User: Which surface of the target does this binder cover? These are the two chains.
Target, a PqqD family protein from Chitinophagaceae: MSYQFNAKDVLVTQLGEEGVAFNSATNEYFSLNETSYKILKGIENNTPVEDIIQQLEAEYDISTEECSQAVHNIIRTFIEKKLVVEA
Starting binder, a 90-residue minibinder: MKKKELLKIAKKLAKNNEEIFKEAGLGDEFINVIERAFEGGEEEVLEYAKNKYRYYKKKGEEKYAKFYKILLKILMALMYANSKSFQEIQ

Modelled complex:
């Protein structure tokens, strides 16, 4: 699966270890915790999802399957909110 | 997050993008917009900056578009710190 950051409509910026995002097409504002911000920023930088999972797994004491499930759940939310699109 | 801390972050972002601010000749506009946001007008100035960003991006005026993009990012951070309604993604 391939995901693309919705660069046309979405601005994201860092605030400490967290982030905030704005979708100008929907006029919606989002707060992103540290994990969500890292995932969205990785997608914006065209980092493959497998690499994002490996980076997060290294930071947390969880199994690869647990980390993968959490990352894909967050990406599903990004798609629902139109911050990310499926290629 | 306190107003002073966010102003510090805003000033750091402006410093890191100083060349763009100089090229656009909009340093005074930046200060005025930030001051207006702290006076309780952050939603008004955010809408202004959003409209300017869209306008200059559409016209291909890259330096002005970059300026208003940076301004938007700063105003989003200020709105978040002032406990404006943001949808949480965890």
């Amino acid at each position: 699966m391939s995901y693309q950051f919705n660069a046309k409509d979405v601005l994201v910026t860092q605030l400490g270890e967290e982030g905030v995002a704005f979708n100008s097409a929907t006029n919606e504002y989002f707060s992103l915790n540290e994990t969500s911000y890292k995932i969205l920023k990785g997608i914006e930088n065209n980092t493959p999802v497998e690499d994002i999972i490996q980076q997060l797994e290294a930071e947390y004491d969880i199994s690869t399957e647990e980390c993968s499930q959490a990352v894909h759940n967050i990406i599903r939310t990004f798609i629902e909110k139109k911050l990310v699109v499926e290629a | 997050m306190k107003k002073k801390e966010l102003l510090k972050i805003a000033k750091k972002l402006a410093k890191n993008n100083e060349e763009i601010f100089k090229e656009a000749g909009l340093g005074d506009e930046f200060i005025n917009v930030i001051e207006r946001a702290f006076e309780g007008g952050e939603e008004e100035v955010l809408e202004y900056a959003k409209n300017k960003y869209r306008y200059y991006k559409k016209k291909g005026e890259e330096k002005y578009a970059k300026f208003y993009k940076i301004l938007l990012k700063i105003l989003m951070a200020l709105m978040y710190a002032n406990s404006k309604s943001f949808q949480e993604i965890q």

Advisor: It covers a largely greasy face built from the target's strands, with Leu11, Leu15, Val20, Phe22, Tyr29, Phe30 and Leu32 prominent, plus Phe78 from a helix. Polar groups such as Ser24, Asn27, Glu28 and Lys81 also take part. The binder lays helices 3 and 4 across this face, and its C-terminal strand pairs with the target's backbone at Tyr29, Ser31 and Asn33. Everything here is computed: structures come from a prediction model, and its interface score, not a laboratory assay, decides how each edit is labelled. Whether any of these designs binds is unknown.

User: The first candidate is K50M/K84F. What do those lysines do in the starting design?

Advisor: Lys50, on helix 3, lies against the target's Phe22 and hydrogen-bonds to Asn27. Lys84, in the loop before the last strand, has no steady target contact.

The pair is predicted to be beneficial, so both edits enter the reference. Met50 now rests on Ser24, while Phe84 still touches nothing steadily. Nearby, the binder's Met79 gains Tyr29 and Phe86 loses Ser31. These modest shifts don't clearly explain the gain, and the two edits aren't separated.

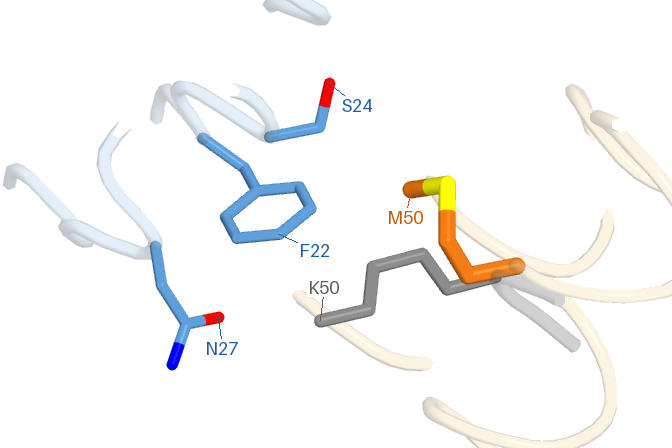
K50M, with the old side chain gray, the new one orange, and the target's Phe22, Ser24 and Asn27 blue. These views use one predicted model apiece and draw its polar contacts as dashes; only those that persist from model to model count as bonds in the text.

User: Next is M79L/F86W. What is there now?

Advisor: Met79, on helix 4, packs against the target's Tyr29. Phe86, in the loop, covers Val20, Tyr29 and Phe30.

Predicted affinity falls sharply, and the reference stands. The model no longer places the binder confidently, so no new contacts can be read. Tryptophan's extra bulk may be hard to fit at 86, but M79L could equally be at fault.

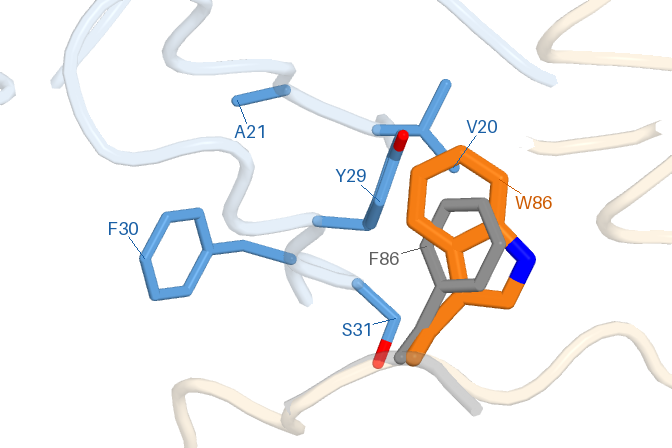
F86W beside the target's Val20, Tyr29 and Phe30.

User: What about M76T/I89W?

Advisor: Met76, on helix 4, reaches Leu11, Val20, Ala21 and Phe22. Ile89, on the last strand, packs against Phe30, Leu32, Thr77 and Phe78, while its backbone hydrogen-bonds with Ser31, Asn33 and Ser36.

This candidate is predicted to be strongly deleterious and is dropped. Its placement is too uncertain to give contacts. Threonine is smaller and more polar than methionine, and tryptophan much larger than isoleucine, so either edit could plausibly disturb the greasy packing.

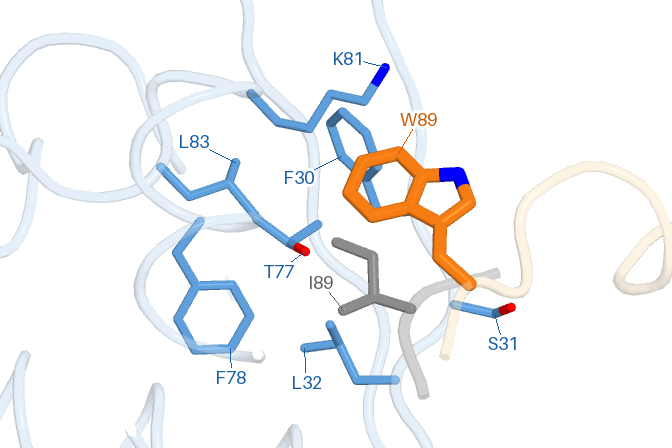
I89W, laid onto the earlier design's pose, near the target's Phe30, Leu32, Thr77 and Phe78.

User: And R54S/Y80S?

Advisor: Arg54, on helix 3, only brushes the target's Ser24 in this reference. Tyr80, on helix 4, packs on Leu15, Val20 and Ser31.

The prediction is a large loss, leaving the reference unchanged. Again the model settles on no reliable interface. Serine at 80 gives up an aromatic ring that covers greasy residues, a likely cost, though the arginine is lost at the same time.

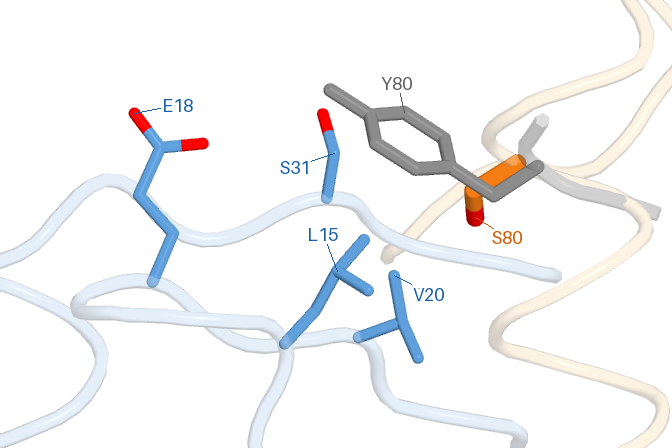
Y80S, laid onto the earlier design's pose, near the target's Leu15, Val20 and Ser31.

User: Now both edits fall on the last strand: Q87F/I89V.

Advisor: Gln87 hydrogen-bonds to the target's Glu28 and Lys81, lies on Phe30, and shares backbone hydrogen bonds with Tyr29 and Ser31. Ile89 has the greasy and backbone contacts described earlier.

The pair is predicted to be deleterious, a plain rather than drastic drop, and isn't kept. No trustworthy contacts emerge. Phenylalanine can't replace glutamine's polar side-chain bonds, and valine is smaller than isoleucine; either change may contribute.

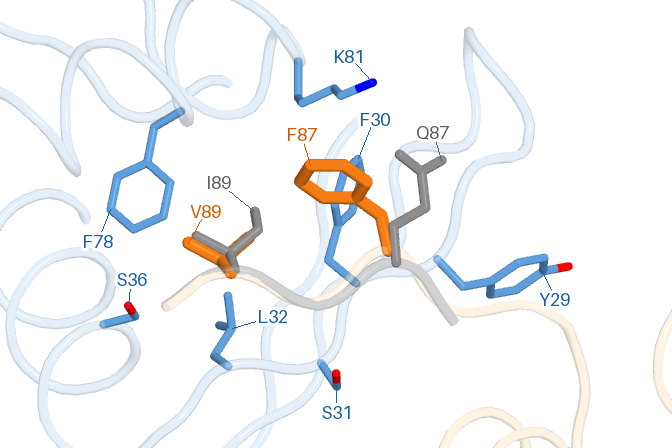
Q87F and I89V by the target's Phe30, Leu32, Phe78 and Lys81.

User: How does S85N/F86Y fare?

Advisor: Ser85 grazes Tyr29, and Phe86 covers Val20, Tyr29 and Phe30.

It is predicted to be neutral, so the reference is not replaced. Asn85 still grazes Tyr29, and Tyr86 keeps all of phenylalanine's contacts while adding Ser31. Keeping the aromatic ring probably explains why so little changes.

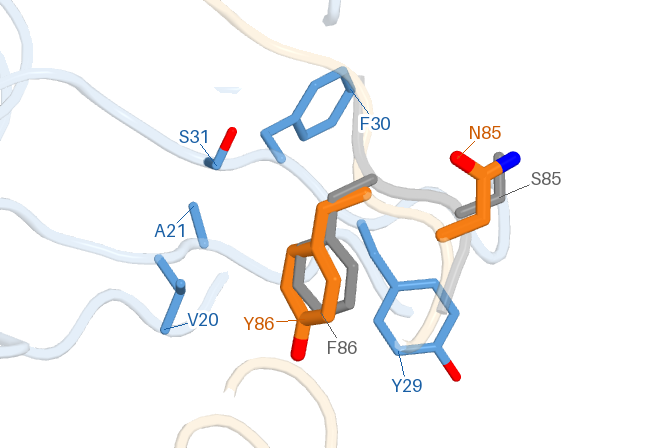
S85N and F86Y near the target's Val20, Tyr29, Phe30 and Ser31.

User: Then K73V/Y80E, both on helix 4?

Advisor: Lys73 packs along the target's Thr13, and Tyr80 covers Leu15, Val20 and Ser31.

Predicted affinity drops steeply, and neither edit is carried forward. The binding pose is uncertain. A negative charge in place of Tyr80's ring should sit poorly against Leu15 and Val20, but K73V is not ruled out as a cause.

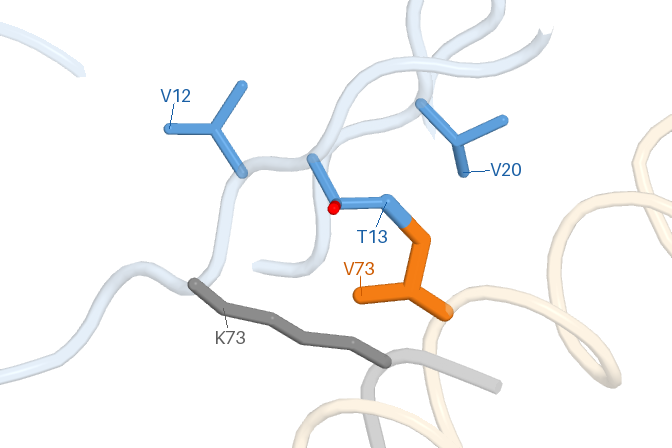
K73V beside the target's Val12 and Thr13.

User: The next candidate is M50G/R54Y.

Advisor: Met50, gained from the first candidate, rests on the target's Ser24. Arg54 brushes the same serine.

This is predicted to be strongly deleterious, and the reference keeps both residues. No dependable contacts replace the old ones. Glycine removes the whole side chain at 50, and tyrosine removes the positive charge at 54; the result can't be divided between them.

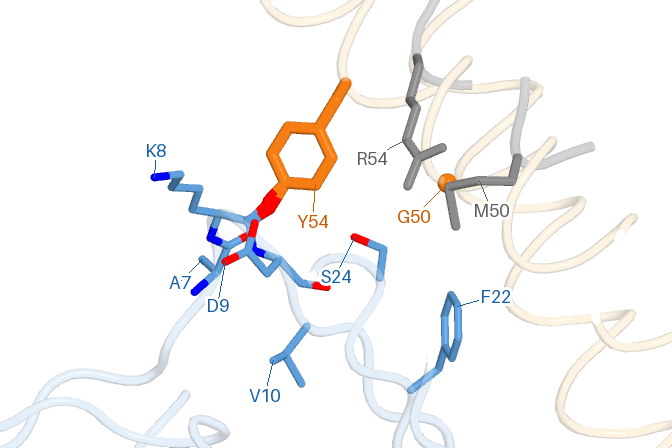
M50G and R54Y near the target's Lys8, Asp9, Phe22 and Ser24.

User: What about two charges, L46K/I89R?

Advisor: Leu46, on helix 3, packs on the target's Tyr29. Ile89 fills the patch of Phe30, Leu32, Thr77 and Phe78 and pairs through its backbone.

The model predicts a severe loss, so this one is set aside. It offers no firm pose. Putting positive charges where greasy side chains were buried is a likely reason, with the share of each edit unknown.

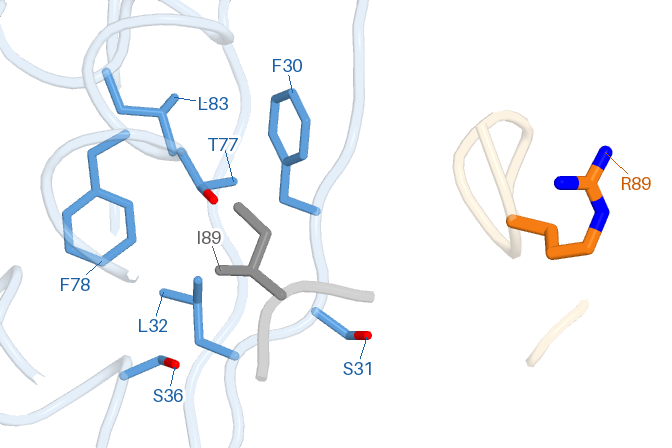
I89R, laid onto the earlier design's pose, near the target's Phe30, Leu32, Thr77 and Phe78.

User: And R54S/F86Y?

Advisor: Arg54 lightly touches Ser24; Phe86 packs on Val20, Tyr29 and Phe30.

Predicted affinity falls far below the reference, which remains in place. Contacts can't be read with confidence. F86Y was neutral alongside S85N, so suspicion leans towards losing the arginine, though its light contact with Ser24 doesn't explain so large an effect.

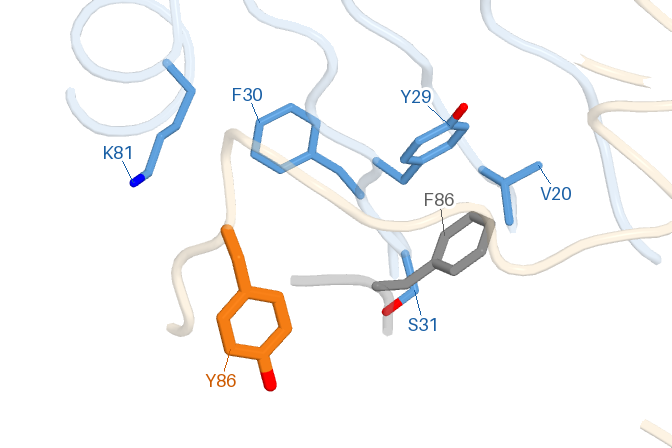
F86Y, laid onto the earlier design's pose, near the target's Val20, Tyr29, Phe30 and Ser31.

User: Back to helix 4 with M76L/A77V.

Advisor: Met76 spans Leu11, Val20, Ala21 and Phe22, while Ala77 only grazes Leu15.

The pair is predicted to be strongly beneficial and becomes part of the reference. Leu76 now packs on Phe22 and Tyr29, Val77 packs properly on Leu15, and the binder's Ile9 reaches Leu15 too. Valine's larger greasy side chain probably helps fill the space by Leu15, but the edits aren't tested apart.

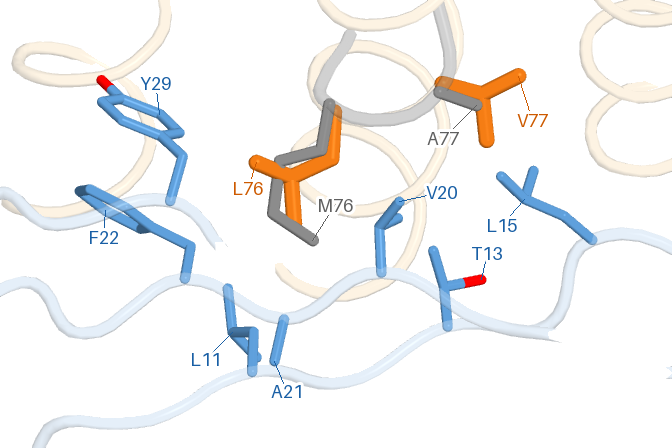
M76L and A77V among the target's Leu11, Leu15, Phe22 and Tyr29.

User: With those in place, Q87I/Q90N?

Advisor: Gln87 now hydrogen-bonds to Glu28, lies on Phe30 and pairs with the backbone of Tyr29 and Ser31. Gln90 skims Asn33, Ser36 and Ile74.

The outcome is predicted to be neutral; the reference doesn't change. Ile87 packs on Glu28 and Phe30 with the backbone pairing intact, and Asn90 skims the same residues as before. The preserved pairing may offset the lost side-chain hydrogen bond.

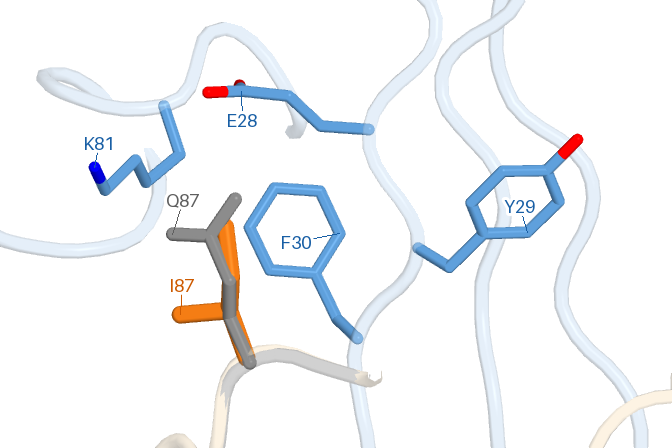
Q87I near the target's Glu28, Tyr29 and Phe30, from the candidate with Q90N.

User: What if Q87I comes with K73Q instead?

Advisor: Lys73 packs on Thr13, and Gln87 has the contacts just described.

This combination is predicted to be deleterious, so the reference holds. Gln73 touches Leu11 as well as Thr13, and Ile87 sits as it did before. These contacts don't show why the pair does worse.

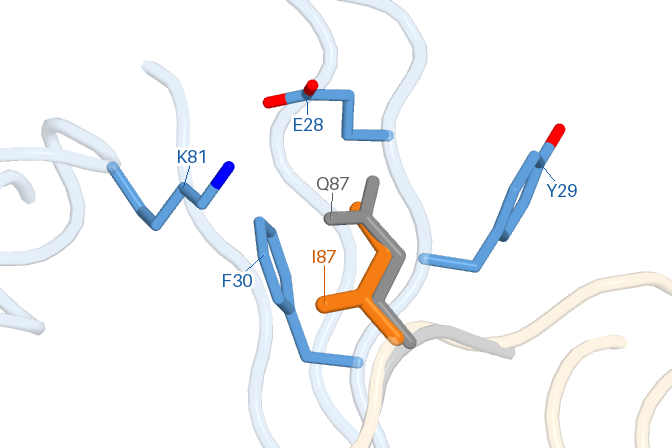
Q87I near the target's Glu28, Tyr29 and Phe30, from the candidate with K73Q.

User: And R54F/Q87I?

Advisor: In the current reference, Arg54 forms a salt bridge with the target's Asp9 and hydrogen-bonds to Ser24. Gln87 is unchanged.

Predicted affinity falls heavily, and the candidate is rejected. Phe54 packs on Lys8, Ile87 repeats its earlier contacts, Met50 gains Phe22, and Leu76 gains Val20 and Ala21. Losing the charge pairing with Asp9 may outweigh those additions.

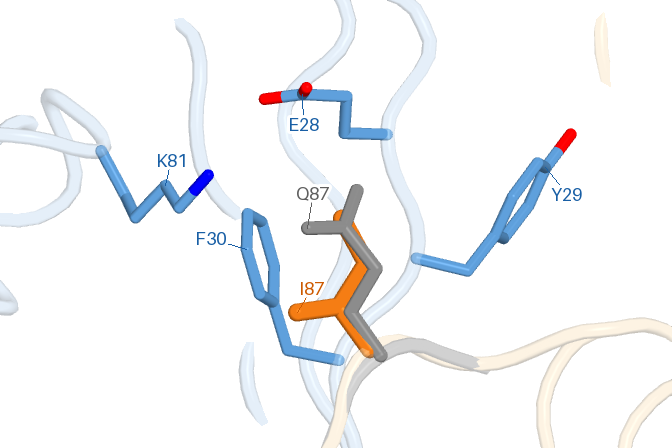
Q87I near the target's Glu28, Tyr29 and Phe30, from the candidate with R54F.

User: How about K73Q/S85P?

Advisor: Lys73 lies on Thr13, and Ser85 just grazes Tyr29.

It is predicted to be neutral, and the reference carries on as it was. Gln73 packs on Leu11 and Thr13, Pro85 still grazes Tyr29, and Ile89 loses its backbone hydrogen bond to Ser36. Glutamine keeps a polar side chain at 73, which may be why the swap is tolerated.

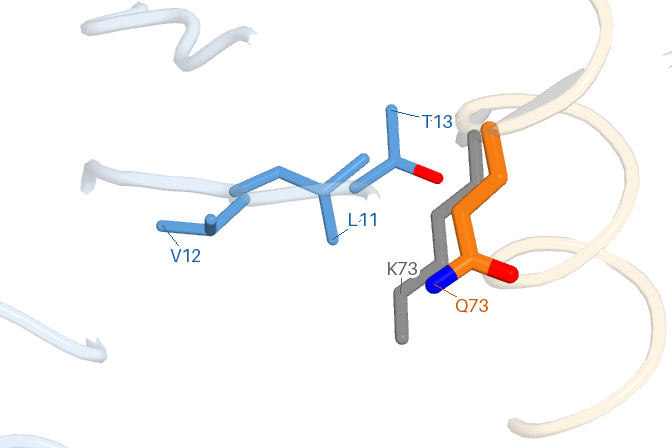
K73Q near the target's Leu11, Val12 and Thr13, from the candidate with S85P.

User: Then R54F/K73Q?

Advisor: Arg54 holds Asp9 and Ser24; Lys73 packs on Thr13.

The prediction is strongly deleterious, so neither edit is adopted. Phe54 packs on Lys8, and Gln73's side chain hydrogen-bonds to the backbone of Val12. Met50 gains Phe22, and Lys57 gains a hydrogen bond to the backbone of Ala7. As before, the lost salt bridge is a plausible cause.

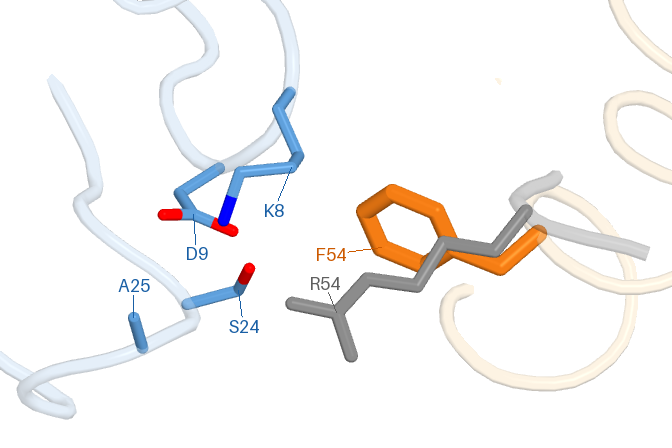
R54F near the target's Lys8, Asp9 and Ser24.

User: Next, L72G/K73Q?

Advisor: Leu72, on helix 4, packs on the target's Leu11, and Lys73 on Thr13.

Predicted affinity rises, and both edits join the reference. Gly72 barely meets Leu11, and Lys69 loses it, but Met50 now reaches Leu11 and Phe22, and Arg54 adds Lys8. Gln73 bonds to the backbone of Val12 and keeps Thr13. The smaller residue at 72 may leave room for Met50, though the edits arrive together.

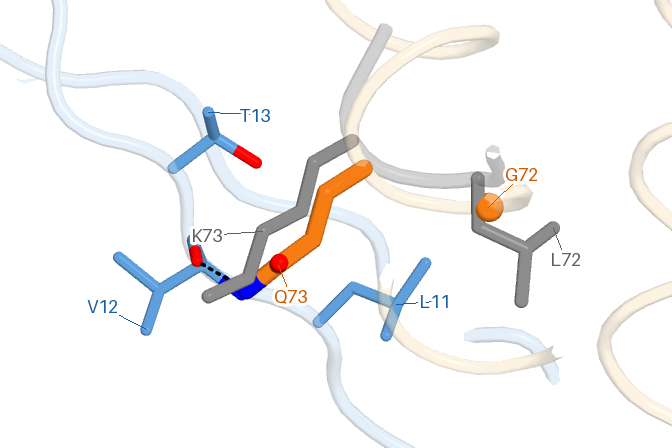
L72G and K73Q near the target's Leu11, Val12 and Thr13.

User: And M79Q/Q87I?

Advisor: Met79 packs on Tyr29, and Gln87 keeps its Glu28 bond, Phe30 packing and backbone pairing.

This is predicted to be strongly deleterious, and the reference survives intact. Gln79 both packs on and hydrogen-bonds to Tyr29, Ile87 sits as before, and Glu43 gains a bond to Asn27. The contacts don't explain the loss; glutamine's greater polarity at 79 is one possibility.

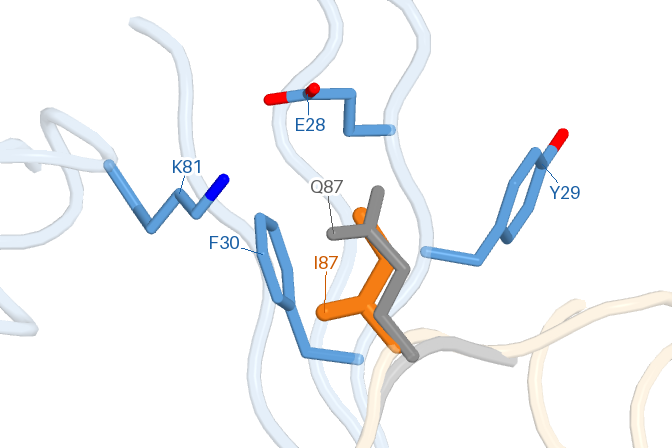
Q87I near the target's Glu28, Tyr29 and Phe30, from the candidate with M79Q.

User: Which design is the reference now?

Advisor: The one carrying K50M, K84F, L72G, K73Q, M76L and A77V. It is predicted to be far better than the start, with a confidently modelled interface.
Final binder: MKKKELLKIAKKLAKNNEEIFKEAGLGDEFINVIERAFEGGEEEVLEYAMNKYRYYKKKGEEKYAKFYKILGQILLVLMYANSFSFQEIQ

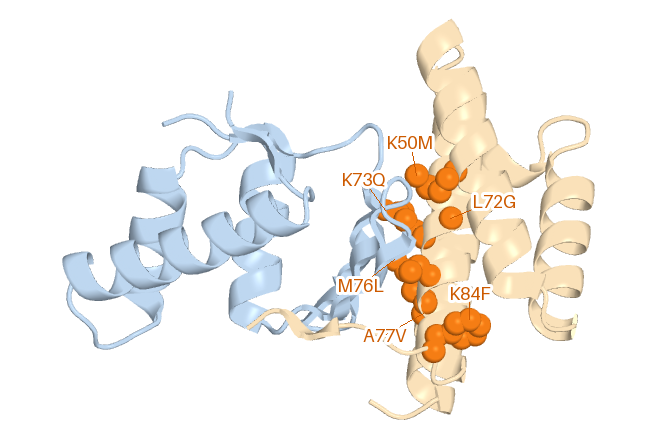
The whole complex, with the target pale blue, the binder pale orange, and side chains that differ from the start as orange spheres.

User: So what does this target want from a binder?

Advisor: The predictions favor a greasy core with a few well-placed polar contacts. On helix 4, position 76 wants a greasy side chain, with leucine favored over methionine in company with Val77; the candidate with threonine fails. Tyr80 is best kept over Leu15 and Val20, since candidates with serine or glutamate there do badly. Leu46 and Met79 also look worth keeping by Tyr29, and Met50 by Phe22, though their replacements are never tested alone.

Position 86 wants a single aromatic ring: phenylalanine, or perhaps tyrosine. On the strand, Ile89 suits the pocket around Phe30, Leu32 and Phe78; candidates with valine, tryptophan or arginine all lose. Gln87 is the safer choice, as isoleucine is neutral in one pairing but appears in three losing ones.

At the polar edge, keep Arg54 near Asp9 and Ser24: every candidate replacing it, with serine, tyrosine or phenylalanine, falls sharply, always alongside another edit. Position 73 accepts lysine or glutamine, and glycine at 72 is favored together with Gln73. Avoid charges against the greasy face, oversized side chains in filled pockets, and judging by contact gains alone, because several losing candidates gain contacts too.